# Design review: a nanobody against an MmcQ/YjbR family protein

The target was an MmcQ/YjbR family DNA-binding protein from Actinomycetota, and the binder was a 121-residue nanobody. Complexes of the two were modeled, so every structure and binding outcome here is a prediction rather than a measurement.

Target sequence: MRLPEVTEGTFYGTAALKVRGKGFCRMWSEREYNRDDVHDSEVLVVFCEPEAKESLLDSYPEVLFSTPHYEGYGAMLIRLGEVDLEDLAEWLEDSYRRRAPAALLRRLDR

Starting nanobody: QVQLVESGGGLVQPGGSLRLSCAASGITSKMYISGWYRQAPGKQRELVARSISDISAKYADSVKGRFTISRDNDKSTVYLQMNSLKPEDTAVYYCNIFDLGTVRRPGGDSWGQGTQVTVSS

Folding the sequences together gives this model.
């Protein structure tokens, strides 16, 4: 199922997907890999419900993570080399829904 | 519908090489995860290689150093270079594309016919 009005662009200087100009996921850049010393996988940033973040991290420790830079922030990091693609699809849709305008979400849910 | 056409399989002797191709249509962005899977008779399908970029890839331990995944984004084609083939590499090989721009679920749509690789000793 395709989410409406998704475009490819950049967000903080790296490849990203956007909905009506708002990024809902992006790839890490070399600076971020070096800053947080992560070199075992390509990393995707998605938005998440802040209250659900710790539970998600605990449930998927080989796939989802956070670093001090993201502490207290409604975003989590996905190891794209490890993720189950059905889980990835759900997490991408969740992130999309956090960034998309309410009118667009009402069209999607009808 | 995304369509995936695998090709390049065949019969080879141990130590030989093959290059598999996966032609994909319907991809909407350069942000896609490509993967190669294989299934031997009586076994479950297993991940062989996965990549989102030209720079890095994840491989099953059994193929590291022998297989290389790559892509040509202009042609929407994904490749698997298989060197130093062993009898245990015998399987039907399938490609899979997860296009982040469409949030498409790979497991729900279909698997293609795949391409048979047979390494006979």
């Amino acid at each position: 199922m395709r989410l409406p009005e998704v475009t490819e662009g950049t967000f903080y200087g790296t490849a990203a997907l956007k909905v009506r100009g708002k990024g809902f996921c992006r790839m890490w850049s070399e600076r971020e890999y070096n800053r947080d010393d992560v070199h075992d996988s390509e990393v995707l940033v998605v938005f998440c419900e802040p209250e659900a973040k710790e539970s998600l991290l605990d449930s998927y420790p080989e796939v989802l993570f956070s670093t001090p830079h993201y502490e207290g922030y409604g975003a989590m990091l996905i190891r794209l080399g490890e993720v189950d693609l059905e889980d990835l699809a759900e997490w991408l849709e969740d992130s999309y829904r956090r960034r998309a305008p309410a009118a667009l979400l009402r069209r999607l849910d009808r | 519908q995304v369509q995936l056409v695998e090709s390049g399989g065949g019969l080879v002797q141990p130590g030989g090489s093959l290059r598999l191709s996966c032609a994909a249509s319907g991809i909407t962005s350069k942000m896609y995860i490509s993967g190669w899977y294989r299934q031997a008779p009586g076994k479950q399908r297993e991940l062989v290689a996965r990549s989102i970029s030209d720079i890095s890839a994840k491989y099953a331990d059994s193929v590291k150093g022998r297989f290389t995944i790559s892509r040509d984004n202009d042609k929407s084609t994904v490749y698997l270079q298989m060197n130093s083939l062993k009898p245990e590499d015998t399987a039907v090989y399938y490609c899979n594309i997860f296009d982040l721009g469409t949030v498409r679920r790979p497991g729900g749509d279909s698997w293609g016919q795949g391409t048979q690789v047979t390494v006979s000793s």

Numbering is sequential along each chain and follows no antibody scheme. The starting design used all three binding loops. In CDR1, Met31 lay against target Ala15, Ala16, Leu17 and Met27. In CDR2, Arg50 hydrogen-bonded to the backbone of target Leu80 and Val83, and Ser53 to target Glu42. In CDR3, Phe98, Leu100 and Val103 covered a hydrophobic surface that included target Leu85, Leu88, Ala89 and Leu92.

Each mutant was made from the best design so far, called the baseline, and compared with it. All replacements were in the nanobody.

## The hydrophobic face

The first mutant combined M31N, I52N and V103I. Met31 had occupied the patch around target Leu17, Ile52 had touched target Met27, Glu42 and Leu80, and Val103 had met target Leu3, Ala89 and Leu92. Predicted affinity was far lower. Asn31 traded its packing for a hydrogen bond to target Glu8, and Asn52 kept only target Leu80. Ile103 reached target Leu17 and Phe24, but this probably could not offset the nonpolar contact lost to the asparagines.

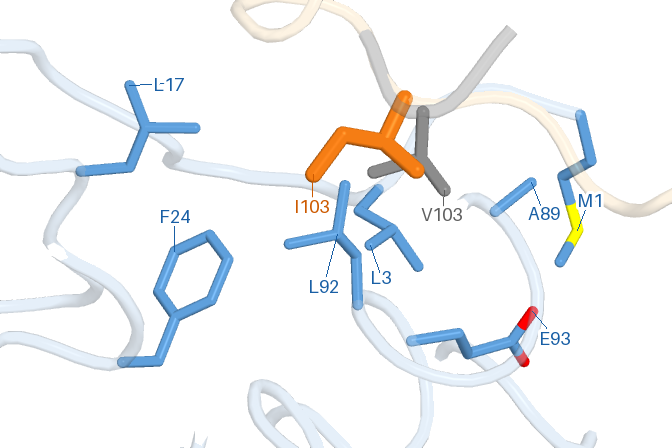
V103I near target Leu3, Leu17, Phe24 and Leu92, with the old side chain gray, the new one orange and target residues blue. Each close-up shows one of several predicted models, with close polar atoms joined by dashes; only those that persist from model to model count as bonds in the text.

I33T and S53D altered Ile33, which grazed target Leu80, Leu85 and Leu88, and Ser53, the partner of target Glu42. The calculation strongly disfavored the pair and gave no reliable pose. An aspartate facing a glutamate may have been repelled.

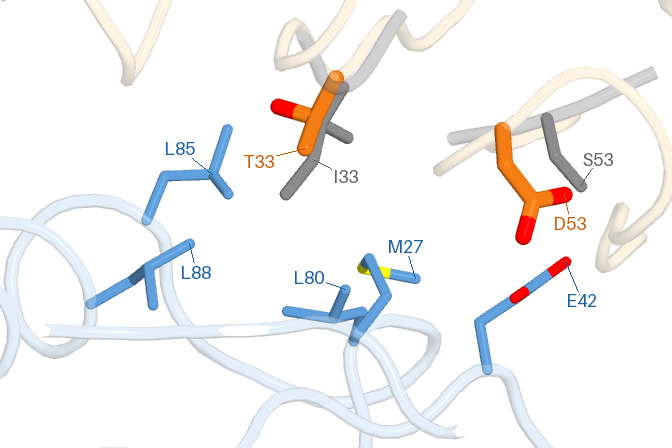
I33T and S53D laid onto the earlier pose, near target Glu42, Leu80 and Leu85.

M31V and V103Y returned to the residues lying against target Leu17 and Leu92, respectively. The predicted effect was strongly negative, and the complex could not be modeled with confidence. Valine may have lacked methionine's reach, or tyrosine may have been too bulky.

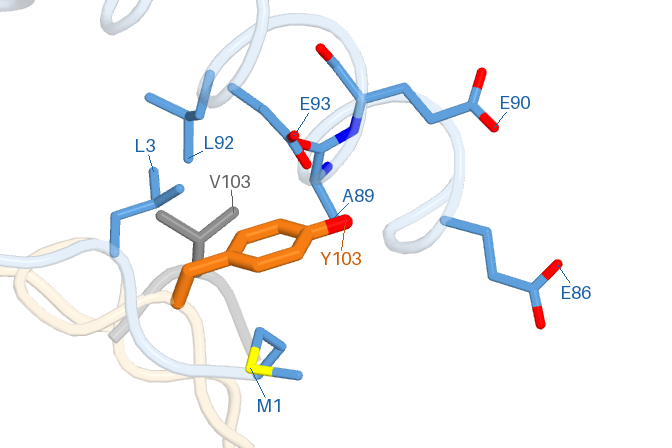
V103Y laid onto the earlier pose, near target Leu3, Ala89 and Leu92.

F98R and L100E introduced charges where Phe98 had rested on the target helix from Leu85 to Leu92, and Leu100 on target Leu44 and Leu92. Predicted affinity fell sharply, with no dependable pose. Burying charges among leucines was the likely cost.

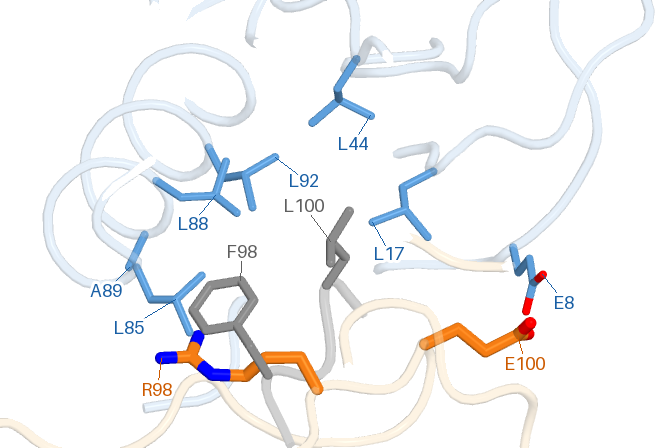
F98R and L100E laid onto the earlier pose, near target Leu44, Leu85 and Leu92.

T28E replaced a threonine touching target Arg2, while I33F and L100W enlarged two residues facing the target's leucines. This mutant was heavily disfavored by the calculation. Phe33 packed on target Leu85 and Leu88, and Trp100 on target Leu17, Leu44 and Leu80, but Glu28 found no lasting partner. Ser29 and Ile52 also lost contacts, so the larger rings may have disturbed the fit.

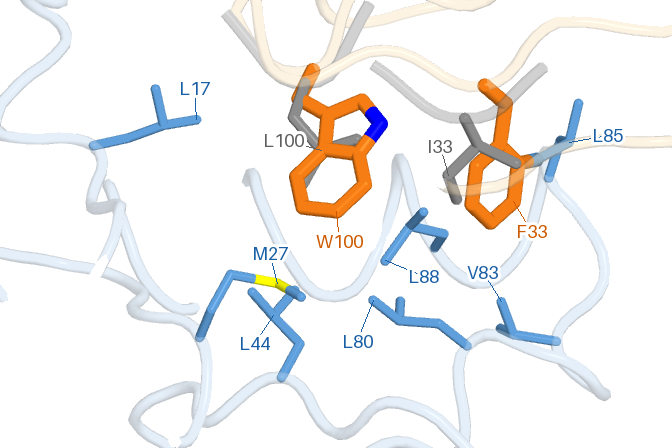
L100W and I33F among target Leu17, Leu44, Leu80, Leu85 and Leu88.

## The Glu8 strand and the Leu80 loop

K30S and K58T removed two lysines. Lys30 had bonded to target Glu8 through its backbone, and Lys58 had touched target Gly81 and formed a salt bridge with target Glu82. The predicted effect was positive, and this mutant became the baseline. Ser30 kept the backbone bond and added another hydrogen bond to target Glu8, whereas Thr58 only brushed the loop. The added bond may explain the gain, although the replacements were not tested separately.

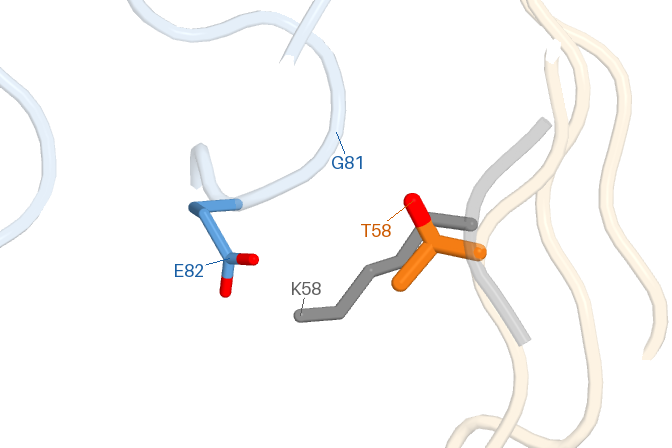
K58T beside target Gly81 and Glu82.

S30V and R50Y changed the new serine on target Glu8 and the arginine holding the backbone of target Leu80 and Val83. Predicted affinity was essentially unchanged, and neither was kept. The pose shifted: Val30 lost its hydrogen bonds, and Met31 left much of its patch. Tyr50 still bonded to target Leu80 and packed on it, Leu85 and Leu88, perhaps balancing those losses.

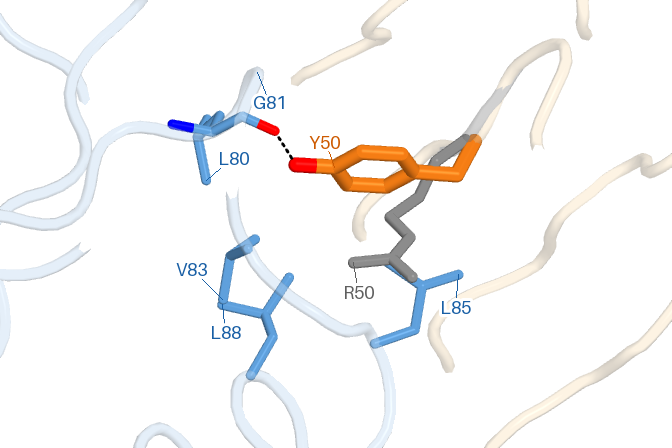
R50Y near target Leu80, Val83, Leu85 and Leu88, with the old binder laid onto the new pose.

## The Leu85 helix and the N-terminus

R104Y and R105N replaced arginines that skimmed the target, Arg104 at Met1, Arg2 and Ala89, and Arg105 at Met1. The calculation showed no real preference, so the baseline stood. Tyr104 made no stable contact, and Asn105 met target Leu85. Neither arginine seemed essential in this design.

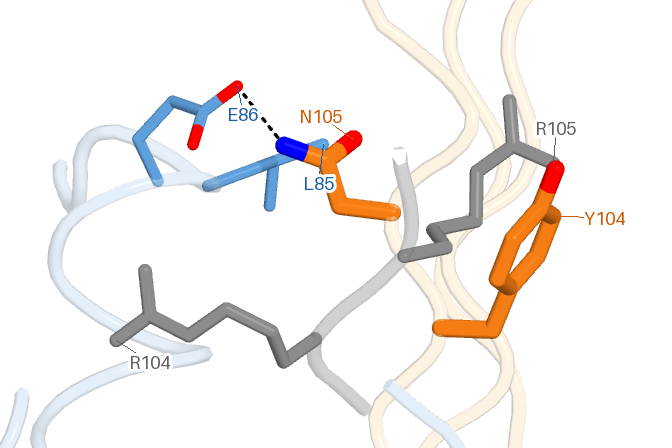
R104Y and R105N near target Leu85 and Glu86, with the old binder laid onto the new pose.

I52D, F98H and G101A came together. Ile52 had packed on target Glu42 and Leu80, Phe98 had covered the helix, and Gly101 had lightly touched target Val6 and Leu17. Predicted affinity was much lower. Ala101 met target Val6, but His98 kept only target Leu85 and Asp52 only target Leu80. Reduced helix coverage and an acid near target Glu42 were both plausible causes.

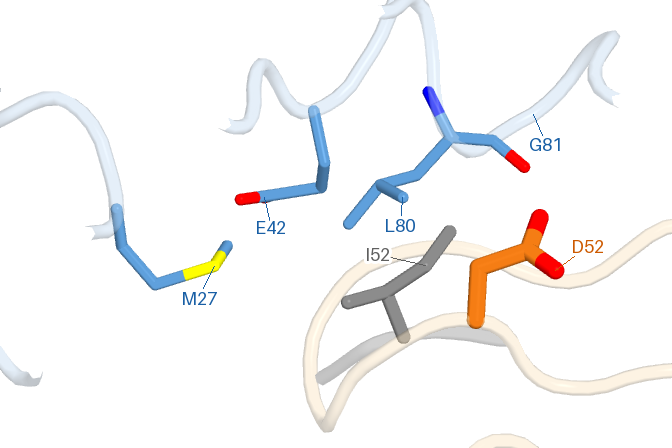
I52D near target Met27, Glu42 and Leu80.

V103I was next paired with R104Q, changing the valine on target Leu3, Ala89 and Leu92 and its loosely engaged neighbor. The predicted effect was neutral, and the pair was dropped. Ile103 kept the same partners, and Gln104 grazed target Ala89. This tolerance pointed to the asparagines as the first mutant's likelier problem.

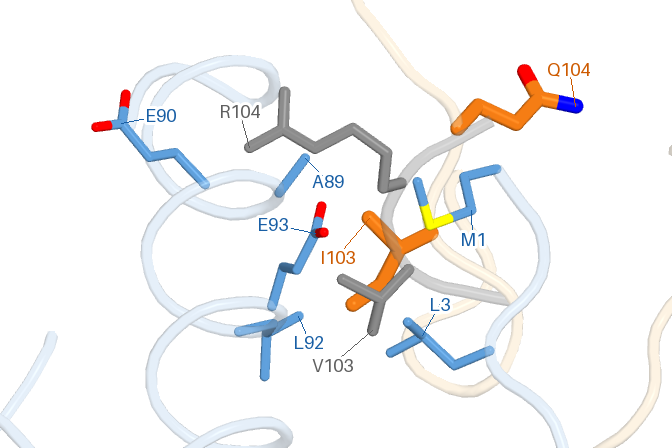
V103I and R104Q near target Leu3, Ala89 and Leu92.

F98W enlarged the ring on the target helix, and P106M replaced a proline with no persistent contact in this baseline. The calculation strongly disfavored them. Trp98 retained target Leu85 and Ala89 but lost Leu88 and Leu92, and Met106 gained nothing. The larger ring may have seated poorly, or removing proline may have loosened CDR3.

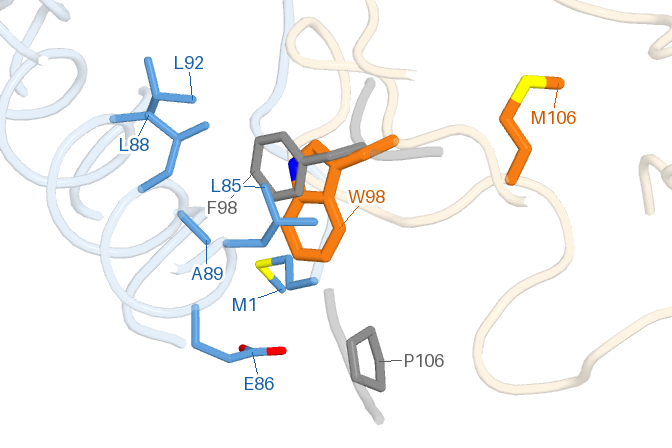
F98W and P106M near target Leu85, Leu88, Ala89 and Leu92.

G101Y, T102E and R104E altered the glycine near target Val6, the threonine on target Arg2 and the arginine skimming the target's N-terminus. The predicted effect was large and negative. Tyr101 spread over target Val6, Thr7, Glu8 and Leu17, and Glu102 formed a salt bridge with target Arg2, but Leu100 lost target Leu92. Tyrosine may have displaced the loop, and Glu104 brought negative charge near an acidic helix.

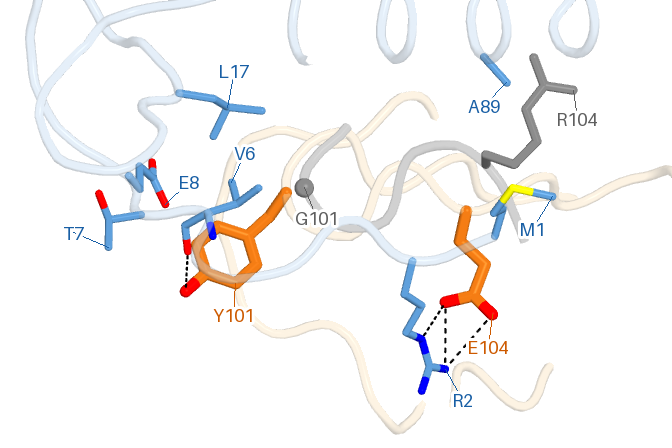
G101Y and R104E near target Met1, Val6, Glu8 and Leu17.

S56P, F98R and R104E replaced a serine hydrogen-bonded to target Glu42, the phenylalanine on the helix and the lightly engaged Arg104. Predicted affinity dropped steeply, and no credible pose emerged. As in the earlier Arg98 mutant, charge probably suited the leucine surface badly, though the other replacements may have contributed.

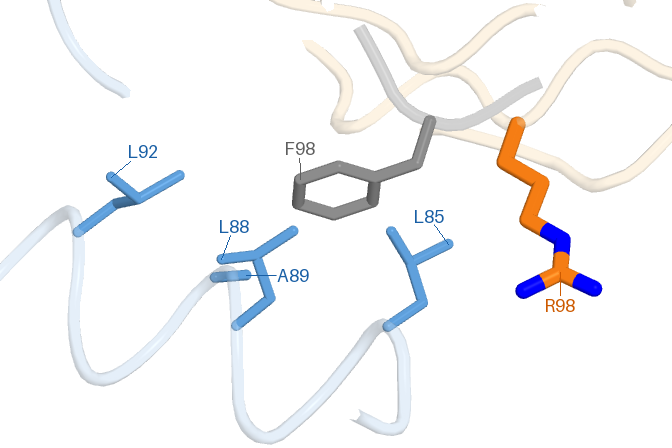
F98R near target Leu85, Leu88, Ala89 and Leu92.

G101W and R104E again changed the residues brushing target Val6 and Met1, respectively. The mutant was disfavored by the calculation. Trp101 packed on target Val6, and Glu104 bonded to the backbone of target Met1. These gains did not explain the decline, which could have reflected loop strain or the reversed charge.

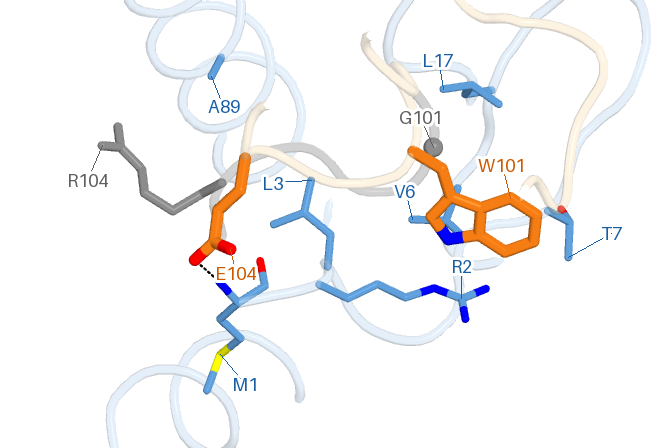
G101W and R104E near target Met1, Val6 and Leu17.

I52K and F98L replaced the isoleucine on target Glu42 and Leu80 and the phenylalanine on the helix. The predicted effect was strongly negative, leaving the pose uncertain. Leucine may have covered too little of the helix, or lysine may have sat poorly against target Leu80.

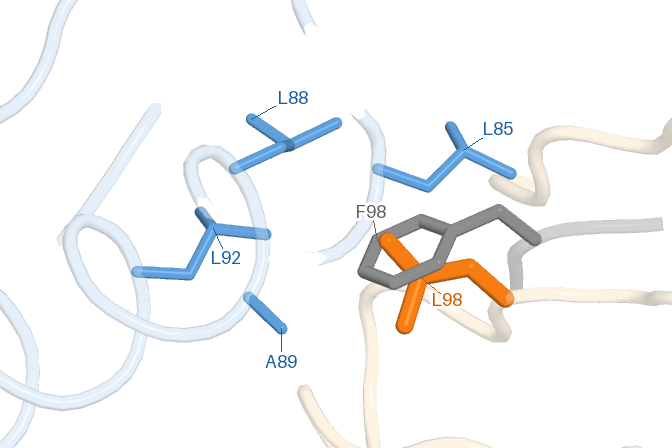
F98L near target Leu85, Leu88, Ala89 and Leu92.

## The surface around Arg2, Leu17 and Leu44

L100Y, G101A and P106R changed the leucine on target Leu44 and Leu92, the glycine near target Val6 and the unengaged proline. Predicted affinity held level, and the baseline was retained. Tyr100 kept both partners, Ala101 packed on target Val6 and made a backbone bond with target Leu3, and Arg106 stayed unengaged. Arg50 lost its bond to target Leu80, possibly cancelling the gains.

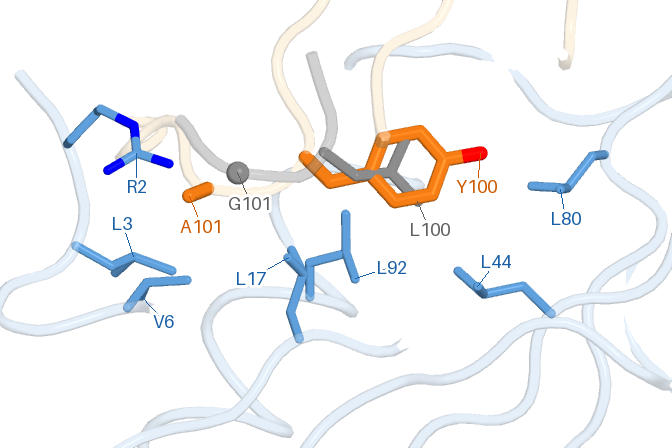
L100Y and G101A near target Leu3, Val6, Leu44 and Leu92.

T102N and R105G replaced the threonine on target Arg2 and the arginine grazing target Met1. The calculation favored this mutant, which became the baseline. Both new residues only brushed target Arg2, but Arg104 now formed a salt bridge with target Glu86, and Thr58 bonded to the backbone of target Gly81. Despite lost contacts at Ser56 and Phe98, the loop may have settled more favorably, helped by glycine's flexibility.

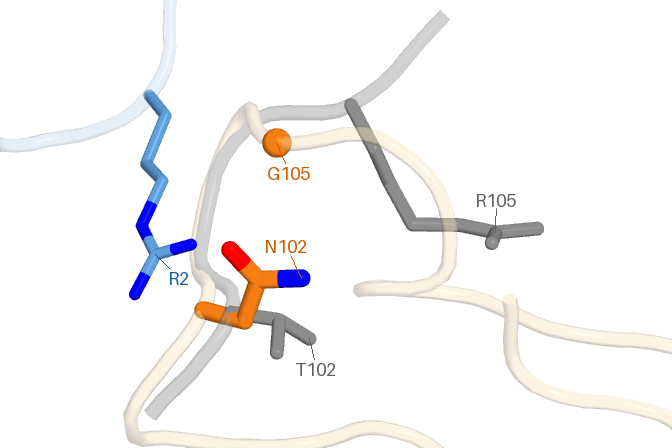
R105G and T102N near target Arg2, with the old binder laid onto the new pose.

I52M, L100Y and N102D altered the residues on target Glu42 and Leu80, on target Leu44 and Leu92, and near target Arg2, respectively. Predicted affinity was lower. Asp102 gained a salt bridge with target Arg2 and Tyr100 kept its partners, but Met52 exchanged target Glu42 for Gly81, which Arg50 and Thr58 both lost. Disturbing CDR2 may have outweighed the new bridge.

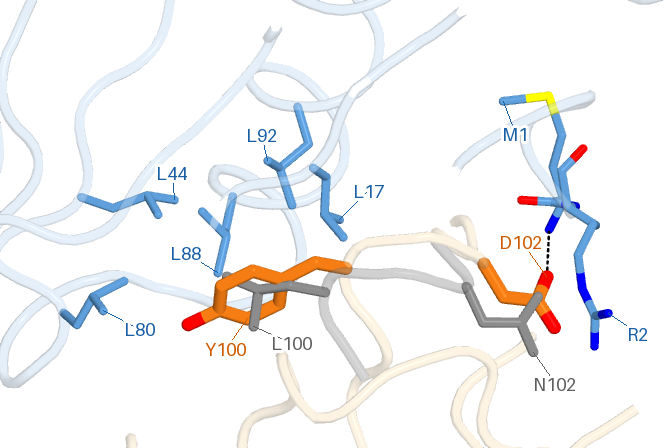
L100Y and N102D near target Met1, Arg2, Leu44 and Leu92.

T28I, I55S and G101A replaced a threonine now without a steady partner, an isoleucine grazing target Glu42 and the glycine near target Val6 and Leu17. The predicted effect was positive, and all three were kept. Ala101 packed on target Leu17, while Ile28 and Ser55 made no lasting contact. Ser56 returned to target Glu42, though Ser53 lost a backbone bond there. Alanine may have filled a small gap, but its mixed earlier results left the credit uncertain.

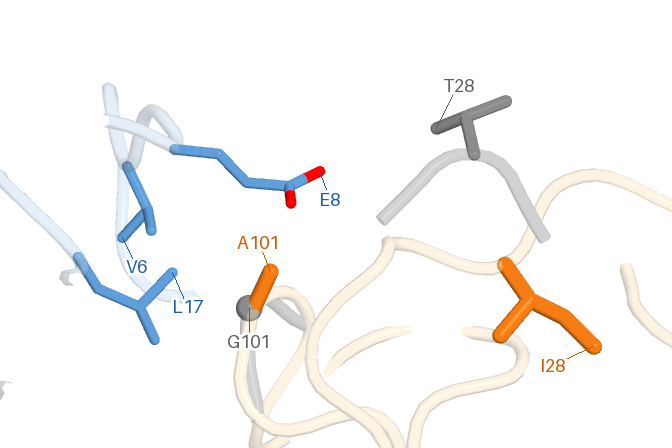
G101A and T28I near target Val6, Glu8 and Leu17.

## The resulting interface

The best design carried T28I, K30S, I55S, K58T, G101A, T102N and R105G. The calculation strongly favored it over the start and modeled its interface with confidence.

Final nanobody: QVQLVESGGGLVQPGGSLRLSCAASGIISSMYISGWYRQAPGKQRELVARSISDSSATYADSVKGRFTISRDNDKSTVYLQMNSLKPEDTAVYYCNIFDLANVRGPGGDSWGQGTQVTVSS

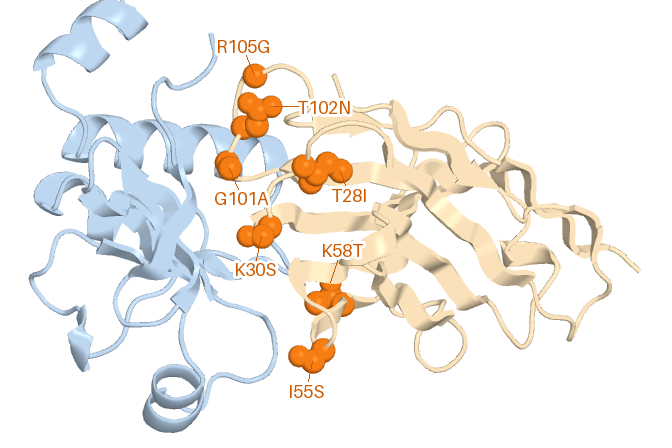
The whole final complex, with the target pale blue, the binder pale orange and side chains that differ from the start as orange spheres.

The predictions favored a closely fitted hydrophobic center: binder Phe98 on target Leu85, Leu88 and Ala89, Met31 on the Leu17 patch, and Ile52 on Leu80. Every mutant altering one of these three was disfavored, though always alongside other replacements. Binder position 100 suited leucine against target Leu44 and Leu92, with tyrosine tolerated in one combination. Position 103 suited valine or isoleucine, and position 101 a small residue such as alanine.

At the rim, the predictions favored neutral hydrogen-bonding side chains facing acids, with binder Ser30 at target Glu8 and Ser53 at target Glu42. Binder Arg50 held the backbone of the target's Leu80 loop, and Arg104 ended up pairing with target Glu86 and Glu93.

The changes to avoid, by these predictions, were charged or polar residues in the hydrophobic center, acids at binder positions 52, 53 and 104, and large rings at position 101. Mutants with a salt bridge to target Arg2 were also disfavored, suggesting that a new rim contact was worth little if the existing fit suffered.